# Side chains at the interface of a minibinder and ADP-ribose 1''-phosphate phosphatase

Our starting design was a helical minibinder of 74 residues, which lay with its second and third helices against surface loops of the target, ADP-ribose 1''-phosphate phosphatase. Every structure and outcome here came from computation, and none was measured in an experiment.

Target sequence: MSVIGRISLLRADITKLGDVEAIVNAANESLLGGGGVDGQIHKIAGPQLLEECRTLSGCKTGDAKLTKGYNLPAKYVIHTVGPRFTNSNREELLRSAYRRSLEVAHQNGIKSLAFPSISTGVFGYPIEQASVVAIKTVKDFLDAHKEIEKVTFVLFSEGDLSVYKDNLNAV

Starting binder sequence: MDLADVTDEEIRKFNKKQIKEALRKVYETIKKYIRKAMKSSSSKKKKEYEDYINRLYEARDRLHILGSKFDYEV

Predicted structure:
Amino acid sequence: MSVIGRISLLRADITKLGDVEAIVNAANESLLGGGGVDGQIHKIAGPQLLEECRTLSGCKTGDAKLTKGYNLPAKYVIHTVGPRFTNSNREELLRSAYRRSLEVAHQNGIKSLAFPSISTGVFGYPIEQASVVAIKTVKDFLDAHKEIEKVTFVLFSEGDLSVYKDNLNAV
Amino acid sequence: MDLADVTDEEIRKFNKKQIKEALRKVYETIKKYIRKAMKSSSSKKKKEYEDYINRLYEARDRLHILGSKFDYEV
């Protein structure tokens, strides 16, 4: 299967996806919840997710850690921490958040996963720039790892979806 | 009130609804100042905006931490 054939774009609520084994959470370094997609994931998964997250002792910006999905349709959650806009090395950290999420998936035999748009919420990474990093990182990883069968980018708005469509074709 | 300068004592007086509203306002203000930083041609102004944004990130973290105590202190 071609790299592009393994990438899907979707406007949806990521917490309702049941056709991927894992969903990625745009978390903060504490892993103890927050707003946006993080808050929704914790709400739907239920309190056992927070209990497992407490055992992980946080997660550094640019890294990722795995938990069970609990009451989510997906079996797993991969919690990653993207950069703040003010991090001077934010492009490298964003690349690392995507790469580490994929590495965690690969290392755990996860063949299908969905990403939100990491760092483009309250952390303020401009969507146009962030989507280029996200798409390139996923394309490079999929090219190197045939075992991963499906990556879905799940966007919140039609505007975000349009940006990803444009950059998927151009990158 | 400028939420970048909000104190822990002030936050401890917020009810749950006030925490949610403060977080929303912090988010809107962060977005505003990121646009200002991106448009600035002055490195001095850009740094001033970024320093303010960092204070807003810290205020956000304190609002989440102190706001979550209601969930832990049943």

From binder helix 2, Tyr27 rested against the target's Gly121 and Val122, while Ile34 and Met38 met the target's Phe85. From helix 3, Glu50, Ile53 and Asn54 gathered around target Thr86, and Tyr57 reached between the target loops bearing Phe85 and Phe123. Farther along, the binder's Glu58 and Asp61 formed salt bridges with target Arg84, and its His64 lay against target Gly34.

We will compare each variant with the baseline, meaning the best design up to that point.

## Alanine 37 to threonine and serine 68 to isoleucine

Binder Ala37, in helix 2, only grazed target Phe85, and binder Ser68, in helix 3, had no consistent partner. With both mutations introduced, the predicted verdict for binding was improvement, and the pair entered the baseline.

Thr37 now sat against target Phe85, and Ile68 brushed target Leu32. Both added nonpolar surface, which probably helped, but we cannot divide the credit between them.

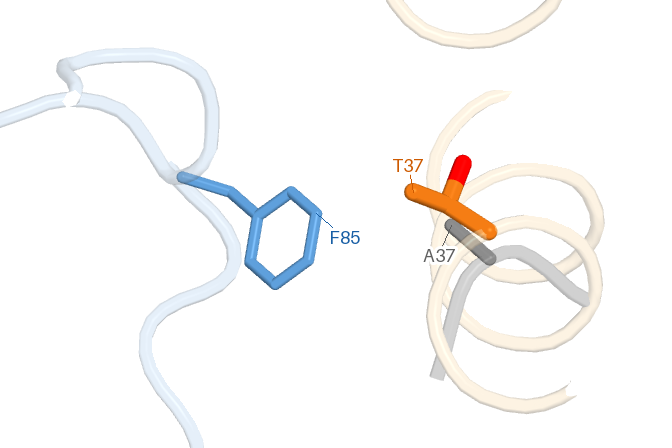
Alanine 37 to threonine beside target Phe85, with the old side chain gray, the new one orange and the target's residues blue. Each close-up shows one of several predicted models, with close polar atoms joined by dashes; only those that persist from model to model count as bonds in the text.

## Isoleucine 53 to asparagine

In helix 3, the binder's Ile53 leaned on target Thr86. Against the target, the asparagine form was predicted to perform far worse than the baseline.

No reliable bound arrangement emerged. Plausibly, a polar amide was a poor substitute for hydrocarbon in a partly buried spot.

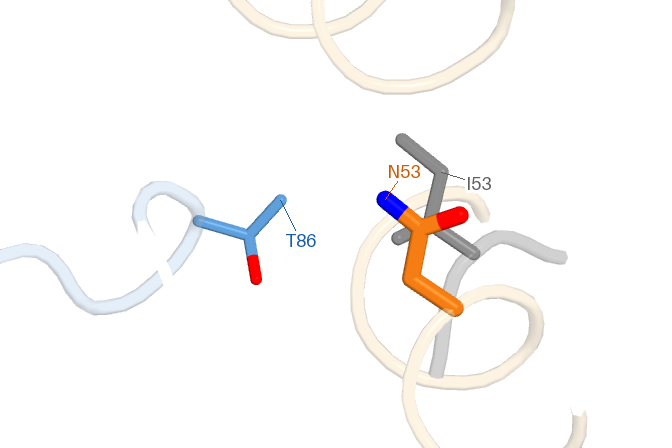
Isoleucine 53 to asparagine, beside target Thr86.

## Threonine 37 to tryptophan

The binder's recently added Thr37 contacted target Phe85. Checked in silico, tryptophan here looked like a large downgrade, and threonine stayed.

The binder could not be placed with confidence. Since alanine and threonine had both been accommodated, the bulky indole probably exceeded the available room.

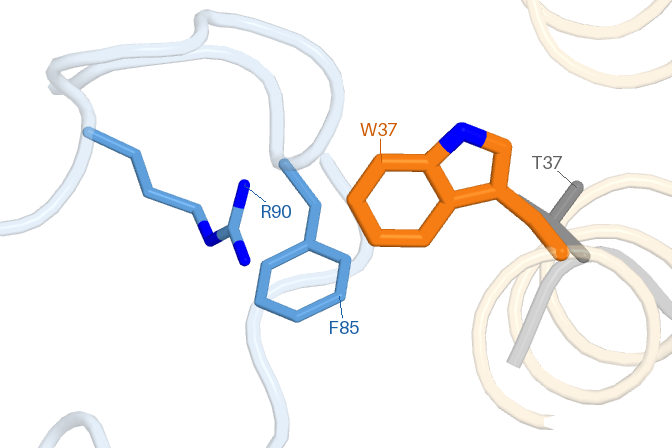
Threonine 37 to tryptophan, with target Phe85 and Arg90.

## Valine 74 to aspartate

Val74, at the binder's tail, made no lasting contact with the target. Carrying aspartate there, the modelled complex appeared about as stable as the baseline, and the mutation was not kept.

Asp74 formed a salt bridge with target Lys43, while binder Tyr27 lost touch with target Gly121. An exposed ion pair on a flexible terminus may earn little, because water already solvates both charges well.

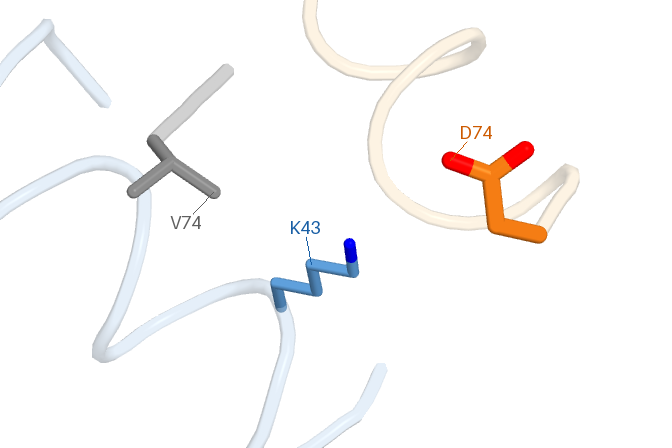
Valine 74 to aspartate near target Lys43, with the old binder laid onto the new pose.

## Isoleucine 53 to valine and tyrosine 72 to lysine

Binder Ile53 touched target Thr86, while Tyr72, at the end of helix 3, skimmed the target's His42, Lys43 and Leu50. When both mutations were introduced, the computed verdict for binding was impairment.

Val53 still reached target Thr86, but Lys72 found no stable partner. Binder Tyr57 gained contact with target Thr86, and the hydrogen bond from binder His64 moved from target Gly35 to Gly34. Either the smaller side chain at 53 or the lost ring at 72 could have been responsible.

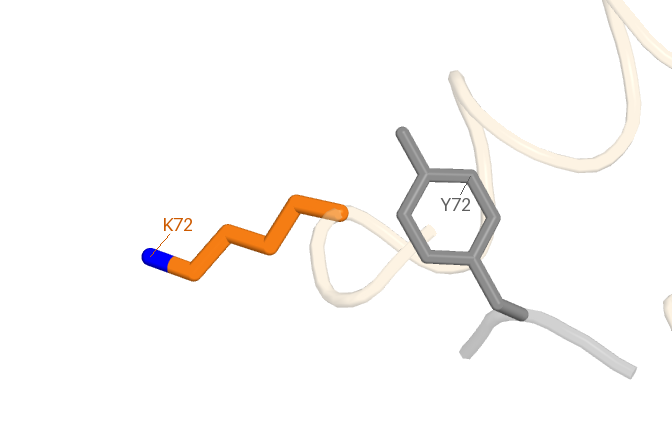
Tyrosine 72 to lysine, with the old binder laid onto the new pose and no target residue near enough to draw.

## Tyrosine 57 to phenylalanine and histidine 64 to tyrosine

In helix 3, binder Tyr57 lay against target Arg84 and Phe123 and hydrogen-bonded to the backbone of Phe85 and Phe123. Binder His64 touched target Gly34 and bonded to the backbone of Gly35. This double mutant was predicted to perform worse than the baseline.

Phe57 kept the ring contacts but, lacking a hydroxyl, lost the hydrogen bonds. Tyr64 covered both target glycines and preserved the bond to Gly35. The missing hydroxyl was the likelier cause, although neither mutation was tried alone.

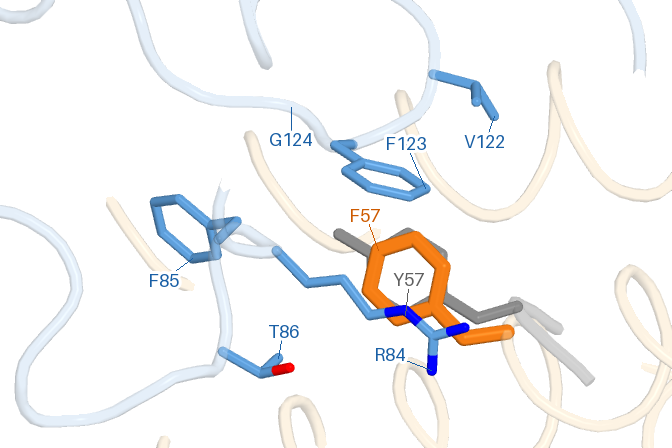
Tyrosine 57 to phenylalanine, among target Arg84, Phe85, Thr86, Val122, Phe123 and Gly124.

## Asparagine 54 to serine

Asn54, in binder helix 3, both pressed against target Thr86 and hydrogen-bonded to it. In silico, serine looked like a downgrade.

Ser54 scarcely reached that threonine, and the bond disappeared, suggesting that serine was too short. Elsewhere, binder Ile53 gained target Phe85, binder Tyr57 traded its backbone bond at target Phe85 for one at Val122, and binder Arg60 approached the like charge of target Arg84.

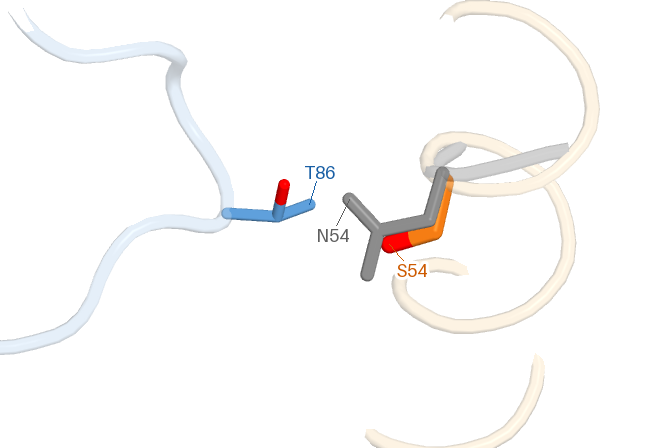
Asparagine 54 to serine, beside target Thr86.

## Glutamate 50 to aspartate and tyrosine 72 to glutamate

Toward opposite ends of binder helix 3, Glu50 rested on target Thr86 and Tyr72 lightly touched target His42, Lys43 and Leu50. Carrying both mutations, the modelled complex appeared far less stable than the baseline.

There was no trustworthy pose to inspect. Shorter reach at 50, a charge replacing the ring at 72, or both might explain the loss.

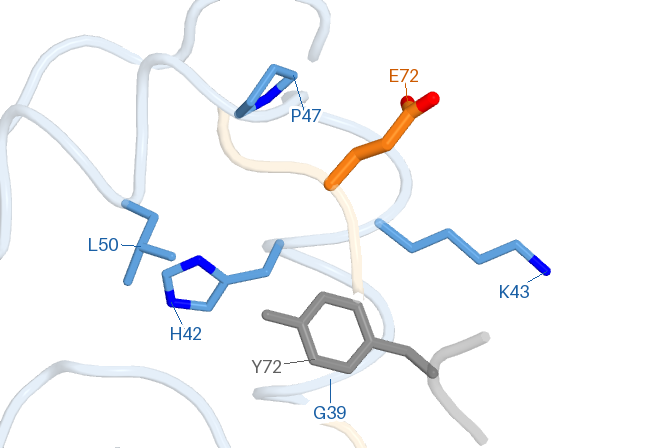
Tyrosine 72 to glutamate, laid onto the earlier design's pose near target Gly39, His42, Lys43, Pro47 and Leu50.

## Isoleucine 30 to phenylalanine

Binder Ile30, in helix 2, made only glancing contact with target Val122. With phenylalanine introduced, the predicted verdict for binding was severe impairment.

The binder's placement became uncertain. The rigid ring may have crowded the target loop or disturbed the packing of the binder's own helices.

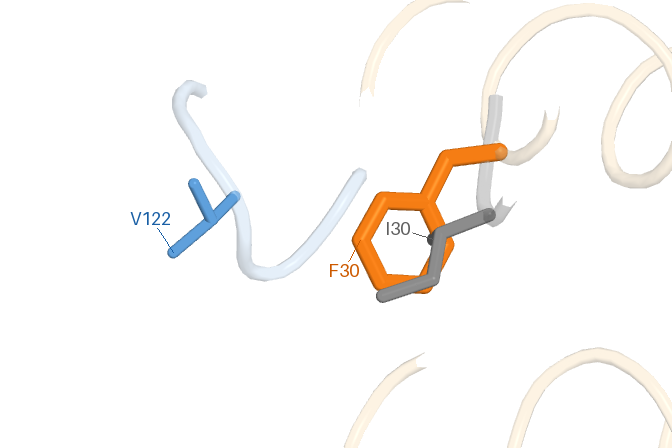
Isoleucine 30 to phenylalanine, beside target Val122.

## Asparagine 54 to leucine

The baseline still had Asn54 touching and hydrogen-bonding to target Thr86. The leucine form was predicted to perform far worse against the target.

No dependable complex emerged. Leucine is close to asparagine in size, but its side chain cannot hydrogen-bond. Together with serine, it suggested that this position needed both polarity and reach.

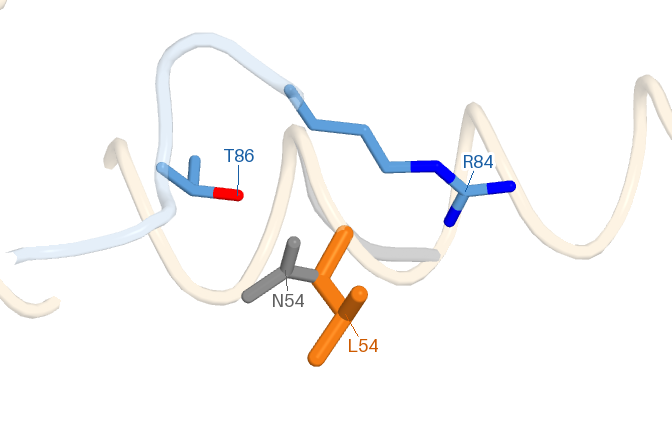
Asparagine 54 to leucine, laid onto the earlier design's pose near target Arg84 and Thr86.

## Aspartate 71 to leucine

Asp71, late in binder helix 3, had no regular partner on the target. Checked computationally, leucine looked like an upgrade, and it joined the baseline.

Leu71 settled against Gly39, His42 and Lys43 on a target helix. A glycine, a histidine ring and a lysine's hydrocarbon stem offer surface that probably suited leucine better than a carboxylate.

Elsewhere, binder Ile30 and Ile53 closed onto target Val122 and Phe85, respectively. Binder Tyr57 switched a backbone bond from target Phe85 to Val122, and binder Tyr27 left target Gly121.

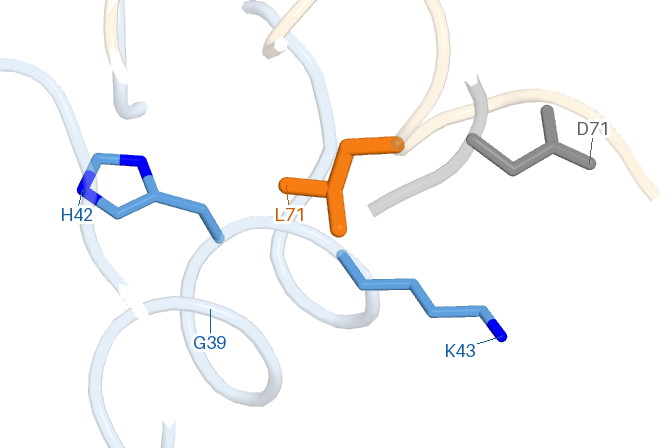
Aspartate 71 to leucine, with target Gly39, His42 and Lys43.

## Isoleucine 65 to tryptophan

In helix 3, binder Ile65 nestled against target Leu32. Carrying tryptophan, the computed complex appeared less stable than the baseline.

Trp65 only brushed target Leu32 and Gly33, and the binder shifted. Helix 2 gained contacts at target Gly121, Gly124 and Pro126, but binder Ile30, Ile53 and Tyr57 lost their newly acquired interactions. The large ring seemed to have pushed the binder into a poorer fit.

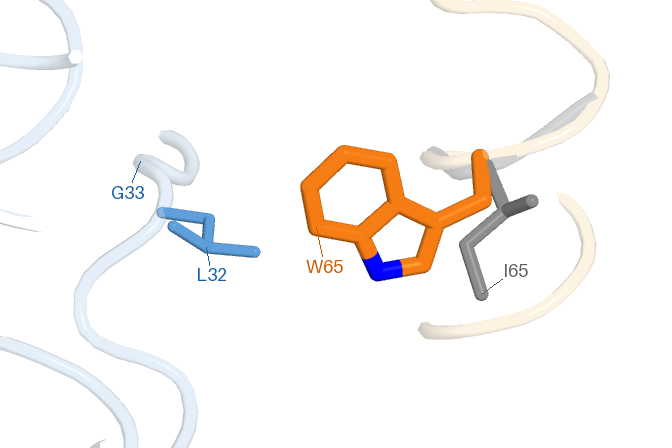
Isoleucine 65 to tryptophan near target Leu32 and Gly33, with the old binder laid onto the new pose.

## Tyrosine 27 to glutamate

Back in helix 2, binder Tyr27 lay against target Val122. With glutamate introduced, the predicted verdict for binding was improvement, and this variant became the baseline.

Glu27 touched the same valine, presumably through its methylene groups, and binder Leu71 lost contact with target Gly39. No new salt bridge appeared, and the contacts did not explain the gain.

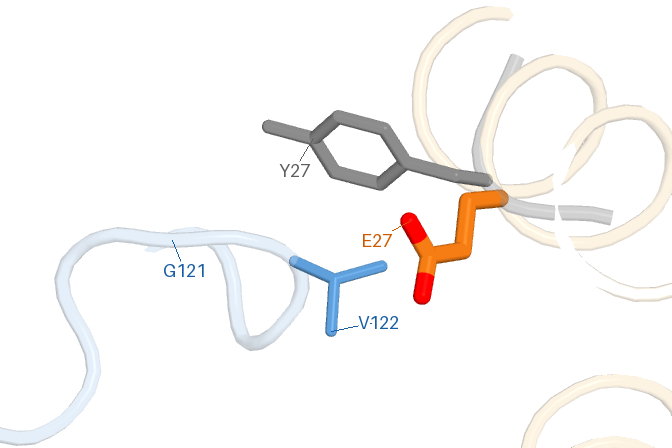
Tyrosine 27 to glutamate, with target Gly121 and Val122.

## Leucine 71 to tyrosine and tyrosine 72 to leucine

Binder Leu71 now contacted target His42 and Lys43, and its neighbour Tyr72 lay over target Gly46 and Pro47. The swapped form was predicted to perform worse than the baseline.

Tyr71 held no persistent contact, while Leu72 met target Leu50 instead. The composition was unchanged, so the loss probably reflected how each shape matched its own patch.

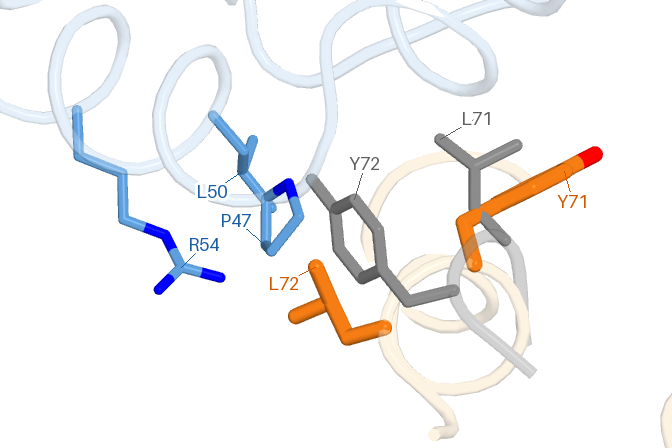
Leucine 71 to tyrosine and tyrosine 72 to leucine near target Pro47, Leu50 and Arg54, with the old binder laid onto the new pose.

## Leucine 71 to tryptophan

Here binder Leu71, which sat against target His42 and Lys43, was mutated alone. In silico, tryptophan looked like a downgrade.

Trp71 contacted target Gly34 and Gly39 instead. The indole apparently could not occupy leucine's place, so a larger nonpolar surface was not enough.

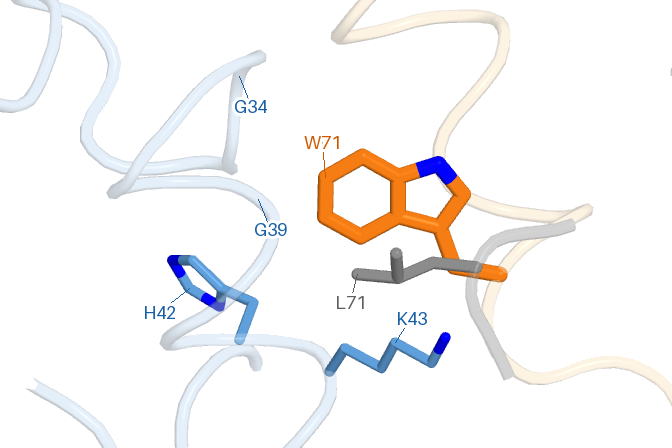
Leucine 71 to tryptophan, with target Gly34, Gly39, His42 and Lys43.

## Histidine 64 to aspartate and tyrosine 72 to histidine

Binder His64 rested on target Gly34 and bonded to the Gly35 backbone, while binder Tyr72 covered target Gly46 and Pro47. Carrying both mutations, the modelled complex appeared much less stable than the baseline.

His72 kept tyrosine's partners, but Asp64 lost the hydrogen bond and merely skimmed target Asn28, Gly33 and Gly34. Binder Ile68 gained target Leu32. However, the salt bridge from binder Glu58 to target Arg84 broke, and binder Asp61 and Leu71 lost target Asn28 and Lys43, respectively. A short carboxylate may have suited the glycine loop poorly, though that mutation was not isolated.

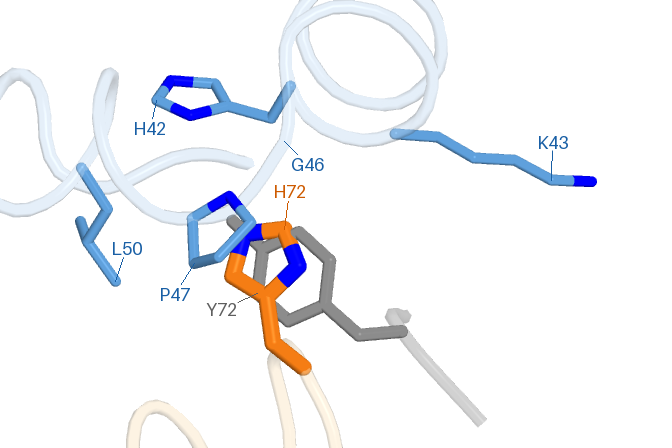
Tyrosine 72 to histidine, with target His42, Lys43, Gly46, Pro47 and Leu50.

## Aspartate 61 to tyrosine and leucine 71 to asparagine

Along binder helix 3, Asp61 touched target Asn28, and Leu71 met target His42 and Lys43. With both mutations introduced, the computed verdict for binding was severe impairment.

No convincing pose was found. Tyrosine may have crowded the target loop, and asparagine probably gave up leucine's nonpolar contact, but their effects could not be separated.

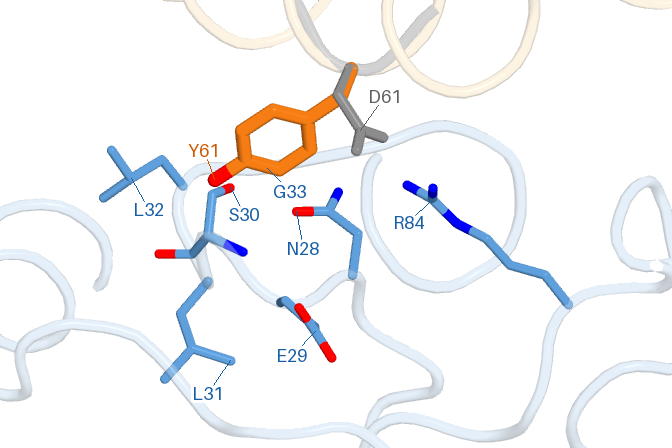
Aspartate 61 to tyrosine, laid onto the earlier design's pose near target Asn28 through Gly33 and Arg84.

## What the predictions favored

The best design overall carried tyrosine 27 to glutamate, alanine 37 to threonine, serine 68 to isoleucine and aspartate 71 to leucine. It was predicted to bind far better than the starting design, with a confidently modelled interface.

Final binder sequence: MDLADVTDEEIRKFNKKQIKEALRKVEETIKKYIRKTMKSSSSKKKKEYEDYINRLYEARDRLHILGIKFLYEV

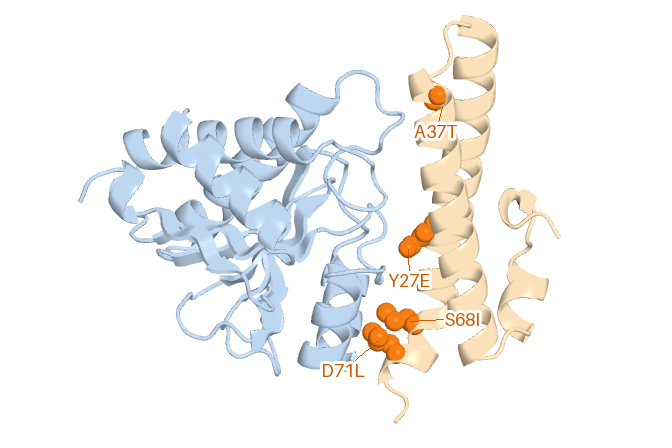
The whole final complex, with the target pale blue, the binder pale orange and the side chains that differ from the start as orange spheres.

Around the target's Phe85, Thr86 and Val122, the predictions favored moderately sized, largely nonpolar side chains: the binder's Ile30, Ile34, Thr37, Met38 and Ile53. Beside them, they favored well-placed polar groups, with binder Asn54 bonding to target Thr86 and, probably, the hydroxyl of binder Tyr57 bonding to the target backbone. Binder Glu58 retained its salt bridge with target Arg84, and glutamate outranked tyrosine at binder position 27 for reasons that remained unclear.

Farther along helix 3, the favored design offered His64 to the target's glycine loop, Ile68 to target Leu50, Leu71 to target His42 and Lys43, and Tyr72 to target Gly46 and Pro47. Among these, the evidence was cleanest at 71, where leucine outranked both aspartate and tryptophan.

The predictions argued against large aromatic side chains at binder positions 30, 37, 65 and 71, a polar amide at 53, and a shorter or nonpolar residue at 54. Across this surface, they favored side chains that fitted the available space and kept the hydrogen bonds within reach.